# Side-chain replacements at a nanobody interface with serine hydroxymethyltransferase

A methionine lies among charged and polar neighbours on a helix of the target, a serine hydroxymethyltransferase from Bacilli. The starting nanobody meets this helix and the surrounding surface with its three binding loops, CDR1, CDR2 and CDR3. All structures and outcomes here rest on computed predictions, not on measurement.

Target sequence: MIVRERENEFVLIEQDHHARASGDMMAYWRDSLFLGKEWRHSVNYAISQHDCGWKPFDKAPFWNDKKRAPHTFMDFPLSSKLVLYKQGIDQVEERDRYAALLCSVHFSSFLTHEAAEEAKKFVAQEKQRQERLMDSLEILNQSFLPFHYGLLQLGDNLSLYICLNEPGTTKEKEHPFFRNGIPLSPALNEIKKEKIQLYWRDNQTIVLDTFPFKEELTVSIKQKTVSKESIAAKGFLESYQKAGFQHMTVRLTTQNN

Starting nanobody: QVQLQESGGGLVQAGGSLRLSCAASGRGFSLYSMGWFRQAPGKEREFVAAISSLIGRTYDADSVKGRFAISRDNAKNTVYLQMNSLKPEDTAVYYCAAALLTDKVTSPENYDYWGQGTQVTVSS

Numbering is sequential along each chain, and residues belong to the binder unless marked as the target's. Each step modifies the template, meaning the best design so far.

## Contacts across the three loops

The first step is p.Gly56Leu + p.Leu100Phe. Gly56 in CDR2 has no stable partner, while Leu100 in CDR3 rests against target Gln130 and Glu131. The variant is predicted to be the stronger binder and becomes the template. In a shifted pose, Leu56 reaches target Pro146 and Phe100 meets target Val123 and Lys127, although Asp112 loses its salt bridge. Added hydrophobic surface at either position may explain the gain.

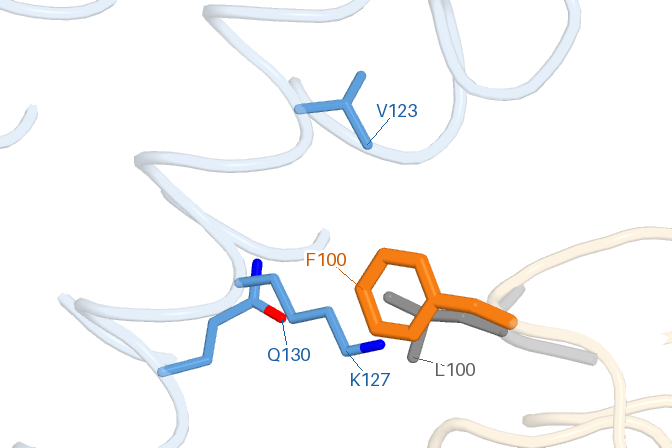
The p.Leu100Phe replacement (old side chain gray, new orange) beside target Val123, Lys127 and Gln130 (blue), with the old binder superposed on the new pose. The close-ups each come from a single predicted structure, whose polar contacts are dashed; the text goes by what most predictions agree on, which may be fewer bonds.

In p.Arg27Lys + p.Leu101Phe, the original arginine pairs with target Asp135, while the leucine touches target Ser108 and hydrogen-bonds through its backbone to target Thr112. The variant shows far poorer predicted binding. No reliable pose emerges, so the two effects cannot be separated.

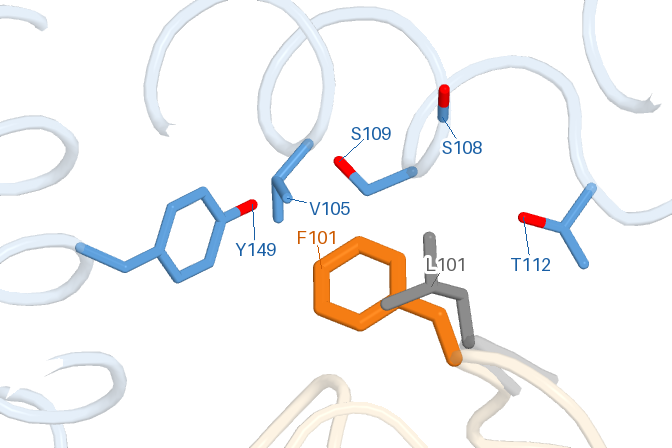
The p.Leu101Phe replacement superposed on the earlier pose, near target Val105, Ser108 and Thr112.

The next step, p.Phe29Thr + p.Thr102Asn, alters residues that hydrogen-bond to the target, Phe29 through its backbone to target Gln142 and Thr102 to target His113. With both included, the binder is expected to fall far short of the template. It cannot be placed with confidence, leaving the cause open.

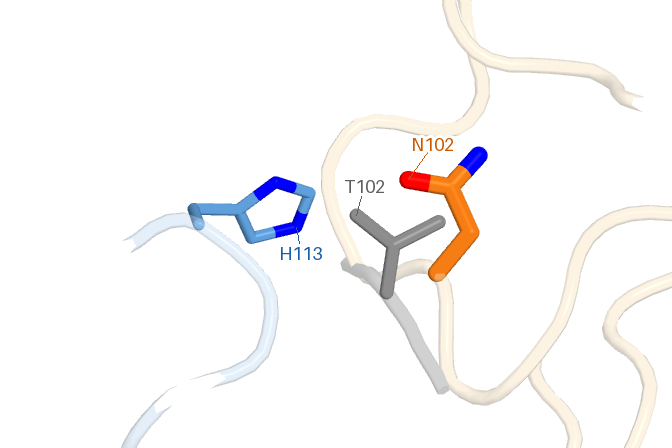
The p.Thr102Asn replacement beside target His113.

With p.Gly28Ser + p.Ile55Val, the changes fall on a glycine that grazes target Met134 and Gln142 and an isoleucine lying against target Pro186. This variant is modelled as much the weaker binder. It has no dependable pose, and the modest original contacts do not explain so large a loss.

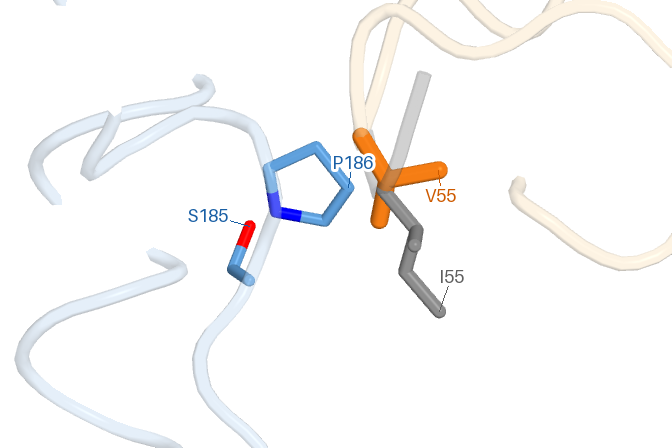
The p.Ile55Val replacement near target Ser185 and Pro186.

The p.Gly28Arg + p.Ser107Arg step changes the same glycine and a CDR3 serine with no lasting contact. Predicted binding improves, and both replacements enter the template. The pose shifts, with Arg28 lying along target Met134 and forming a salt bridge to target Asp135, while Arg107 only brushes target His113. Arginine's long stem and charged tip plausibly suit that adjoining nonpolar and acidic pair, though this step does not isolate Arg28.

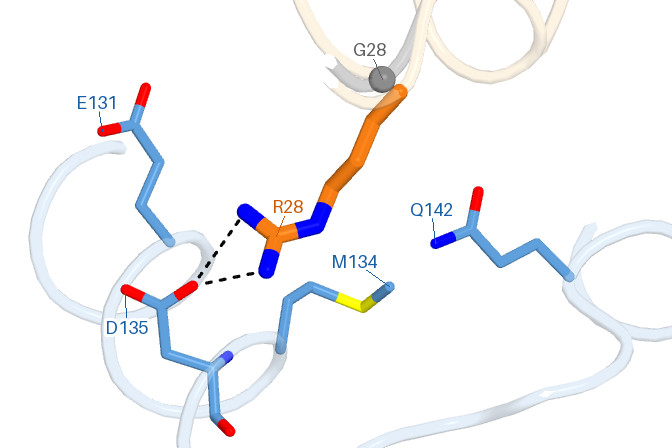
The p.Gly28Arg replacement near target Met134, Asp135 and Gln142, with the old binder superposed on the new pose.

## CDR3 between a helix and a loop

In p.Phe100Lys + p.Lys104Arg, the outgoing ring now rests on target Gln130 and the outgoing lysine on target Thr112. With this pair, the binder is predicted to underperform the template by a wide margin. No credible pose is available to interpret.

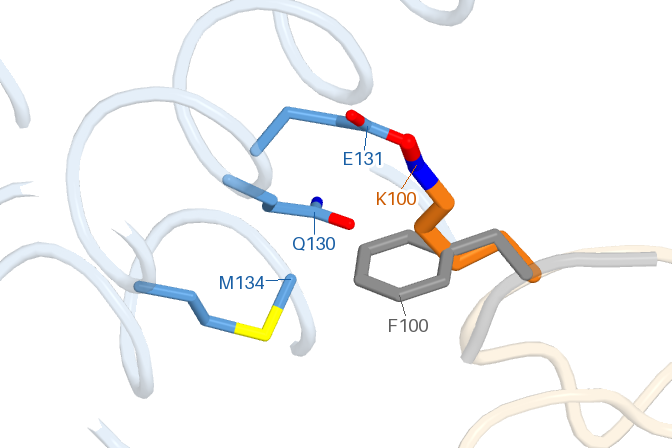
The p.Phe100Lys replacement beside target Gln130, Glu131 and Met134.

Taken alone, p.Lys104Arg changes only the residue against target Thr112. The variant is predicted to be neither appreciably stronger nor weaker, and the template keeps lysine. Arginine preserves both the contact and the charge. This points to Lys100 as the likely problem in the preceding pair, perhaps because a flexible, charged chain substitutes poorly for a nonpolar ring.

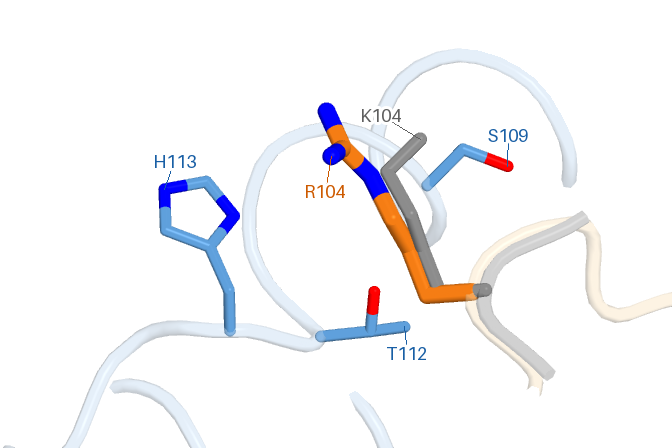
The p.Lys104Arg replacement beside target Ser109, Thr112 and His113.

## The CDR1 and CDR2 surface

The p.Leu31Phe + p.Leu54Thr step exchanges two leucines, the first touching target Met134 and Gln142, the second target Val105 and Tyr149. Computed binding is far poorer, with no trustworthy pose. A short, polar threonine may cover the latter hydrophobic patch badly, but either replacement could be responsible.

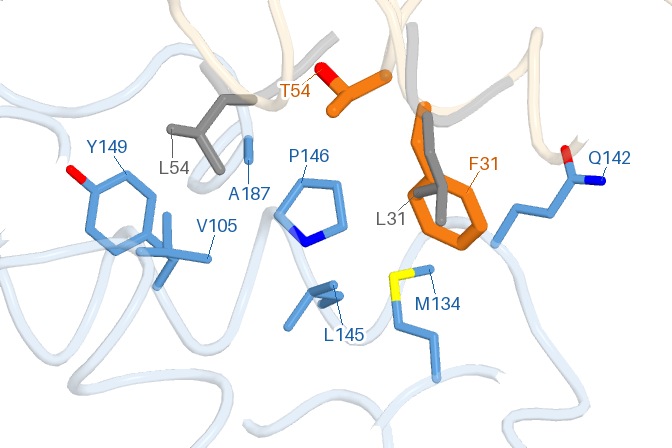
The p.Leu31Phe + p.Leu54Thr replacements among target Val105, Met134, Gln142 and Tyr149.

Both residues altered by p.Arg27Asp + p.Asp112Ser form salt bridges, Arg27 with target Asp135 and Asp112, in CDR3, with target Lys127. Carrying both replacements, the binder is expected to trail far behind the template. Its placement is uncertain, but removing two charge pairs and bringing an acid near target Asp135 offers a plausible explanation.

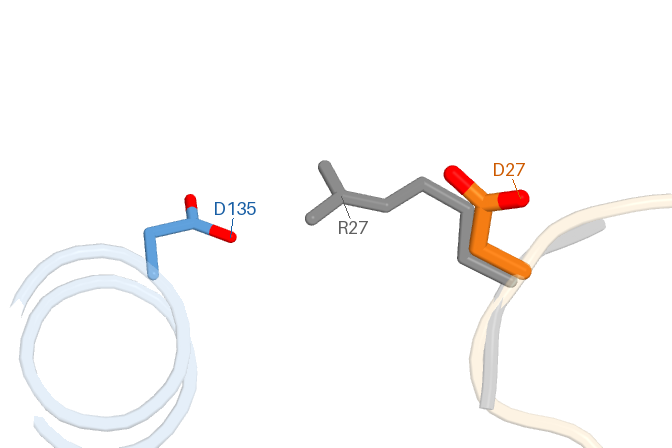
The p.Arg27Asp replacement superposed on the earlier pose, beside target Asp135.

In p.Arg27Tyr + p.Leu31Thr, the same bridging arginine changes along with the leucine on target Met134 and Gln142. The variant is the weaker binder in prediction. Tyr27 scarcely reaches target Asp135, and Thr31 retains only target Gln142. Ser30 gains a hydrogen bond, but Asp112 loses its salt bridge. Lost charge pairing and reduced cover of the methionine may both contribute.

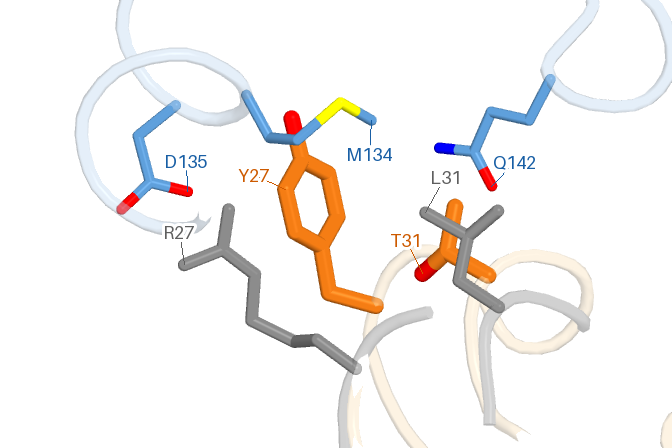
The p.Arg27Tyr + p.Leu31Thr replacements near target Met134, Asp135 and Gln142.

The single replacement p.Leu31Tyr again concerns the leucine against target Met134 and Gln142. It shows better predicted binding and joins the template. Tyr31 keeps both partners and adds target Leu145, while Ser30 hydrogen-bonds to target Gln142 and Phe100 reaches target Met134. The larger ring probably fills this partly polar surface more completely. The earlier phenylalanine variant may therefore have suffered from its accompanying Thr54, or from lacking the hydroxyl.

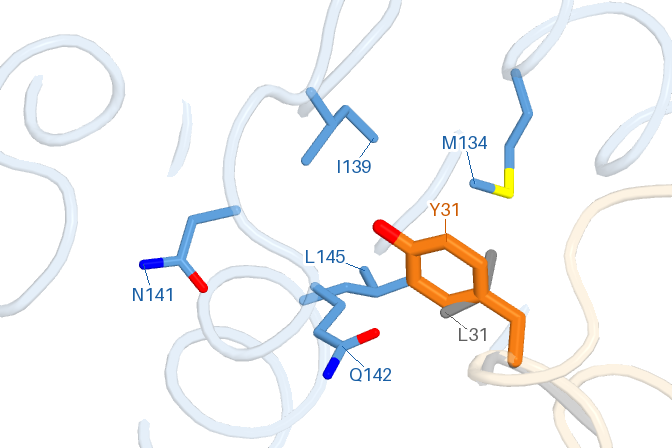
The p.Leu31Tyr replacement among target Met134, Ile139, Gln142 and Leu145.

Next, p.Ser30Asn + p.Ile55Val changes the serine bonded to target Gln142 and the isoleucine now resting on target Tyr149. With these included, the binder is expected to track the template closely, and neither is retained. Asn30 preserves the hydrogen bond, while Val55 skims target Tyr149 and nearby residues. Valine's tolerance here casts suspicion on Ser28 in the earlier pairing, although the template has since changed.

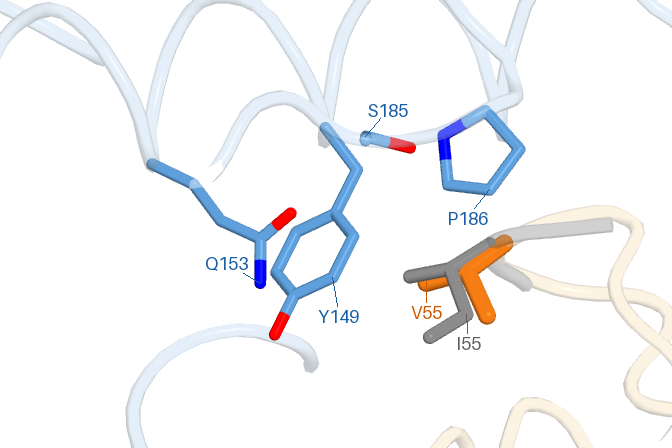
The p.Ile55Val replacement near target Tyr149, Gln153, Ser185 and Pro186.

## Polar contacts near the target's loops

In p.Ser53Leu + p.Lys104Thr, the serine lightly contacts target Pro146, while the lysine hydrogen-bonds to target Ser109 and lies across target Thr112 and His113. The variant is modelled as the weaker binder. Leu53 adds little, and Thr104 bonds to target Thr112 instead. Despite new hydrogen bonds elsewhere, Ile55, Leu56 and Phe100 each lose packing. Threonine's shorter reach may matter, but its effect is not isolated.

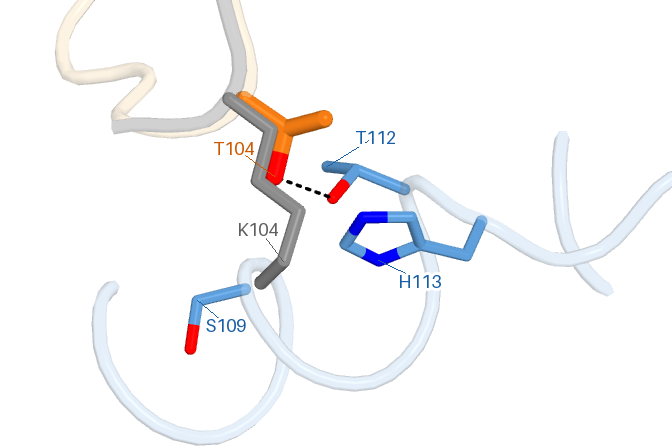
The p.Lys104Thr replacement beside target Ser109, Thr112 and His113.

The p.Ser30Arg step replaces the serine that touches and hydrogen-bonds to target Gln142. Predicted binding is poorer. Arg30 still lies against the glutamine but loses the bond that both serine and asparagine make, suggesting that a compact polar group fits this geometry best.

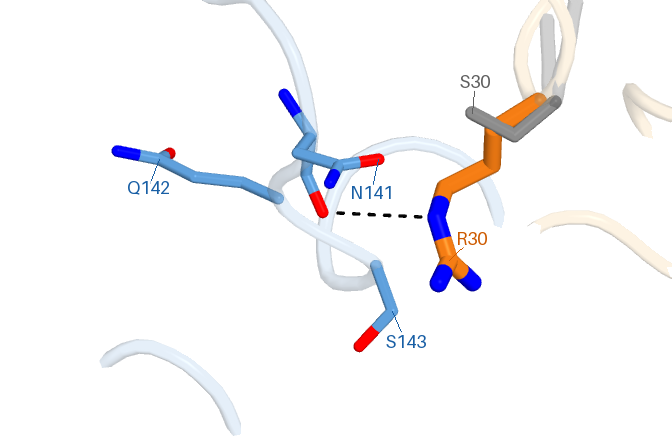
The p.Ser30Arg replacement beside target Asn141, Gln142 and Ser143.

## The helical face around target Met134

With p.Phe100Tyr + p.Thr102Tyr, the changes involve a ring spanning target Gln130, Glu131 and Met134 and a threonine hydrogen-bonded to target Lys127. This binder is predicted to fall well below the template, by a large margin. Tyr100 loses target Gln130, while Tyr102 trades the bond for broader packing. Leu101 loses target Leu145, and Asp103 and Lys104 lose bonds to target Ser109. Extra bulk at either position may displace CDR3.

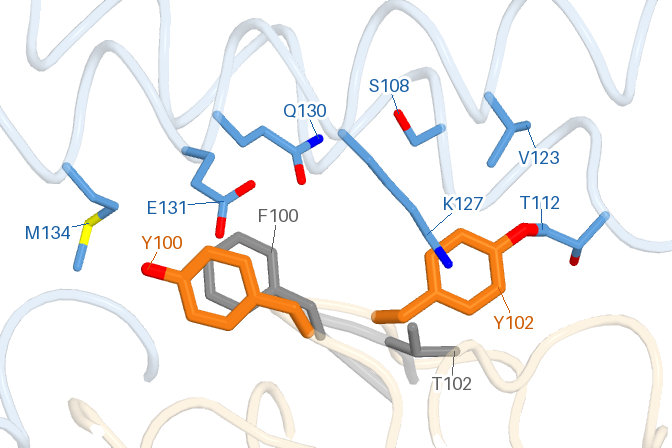
The p.Phe100Tyr + p.Thr102Tyr replacements among target Thr112, Lys127, Gln130 and Met134.

The p.Arg28Thr step changes the arginine that covers target Met134, bonds to its backbone and pairs with target Asp135. The variant is computed to be much the weaker binder. Thr28 makes no persistent contact, and neighbouring Ser30 and Tyr31 lose interactions, which gains at Ile55 and Asn74 do not offset. Arginine's reach and charge thus appear to anchor CDR1.

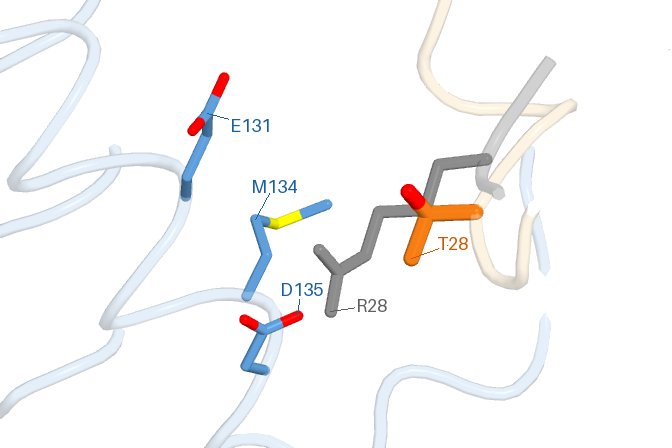
The p.Arg28Thr replacement beside target Glu131, Met134 and Asp135.

In p.Leu101Ile, an isomer replaces the leucine seated against target Val105, Gln130 and Leu145. The variant shows far poorer predicted binding. Ile101 keeps the hydrophobic partners but loses the glutamine, while Thr102 and Asp103 lose bonds to target Lys127 and Tyr149, respectively. Branching closer to the backbone may disturb the loop's fit.

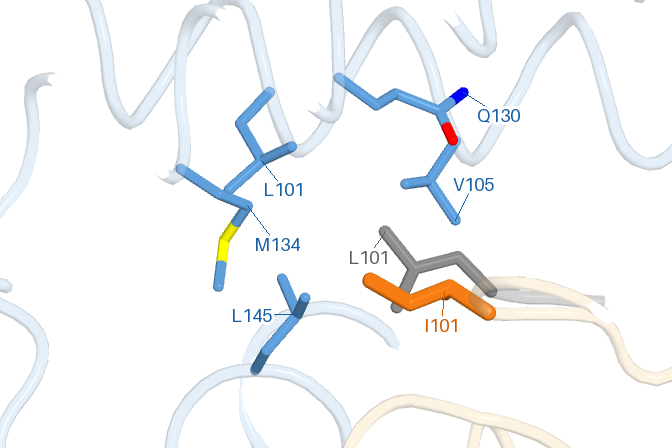
The binder's p.Leu101Ile replacement among target Val105, Gln130, Met134 and Leu145.

## The interface as a whole

The best design carries p.Gly28Arg + p.Leu31Tyr + p.Gly56Leu + p.Leu100Phe + p.Ser107Arg. It is predicted to bind far better than the starting nanobody, through a confidently modelled interface.

Final sequence: QVQLQESGGGLVQAGGSLRLSCAASGRRFSYYSMGWFRQAPGKEREFVAAISSLILRTYDADSVKGRFAISRDNAKNTVYLQMNSLKPEDTAVYYCAAAFLTDKVTRPENYDYWGQGTQVTVSS

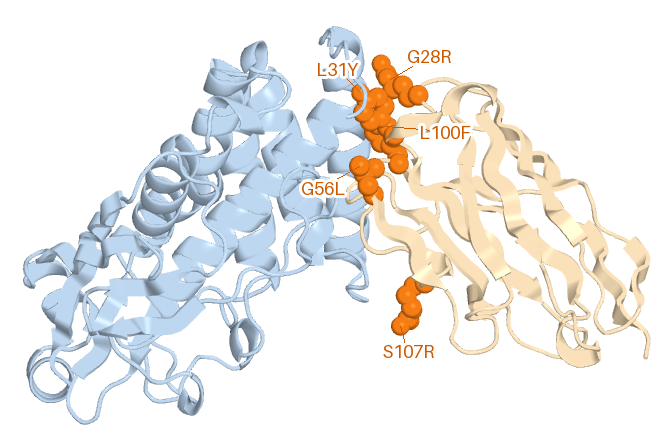
The final complex, with the target pale blue, the binder pale orange and side chains differing from the start as orange spheres.

The predictions favor surrounding target Met134 with arginine at 28, tyrosine at 31 and phenylalanine at 100, with salt bridges from Arg27 and Arg28 to target Asp135 and from Asp112 to target Lys127. They favor leucines at 54 and 101 against target Val105, and at 56 against target Pro146. Hydrogen bonds complete the fit, through a small polar residue at 30, Thr102, Asp103 and a long basic side chain at 104.

Single replacements support positions 28, 30, 31 and 101 most directly, and argue against threonine at 28, arginine at 30 and isoleucine at 101. Paired replacements suggest, less certainly, avoiding an acid at 27, a small polar residue at 54, a charge at 100 and bulky rings at 101 or 102.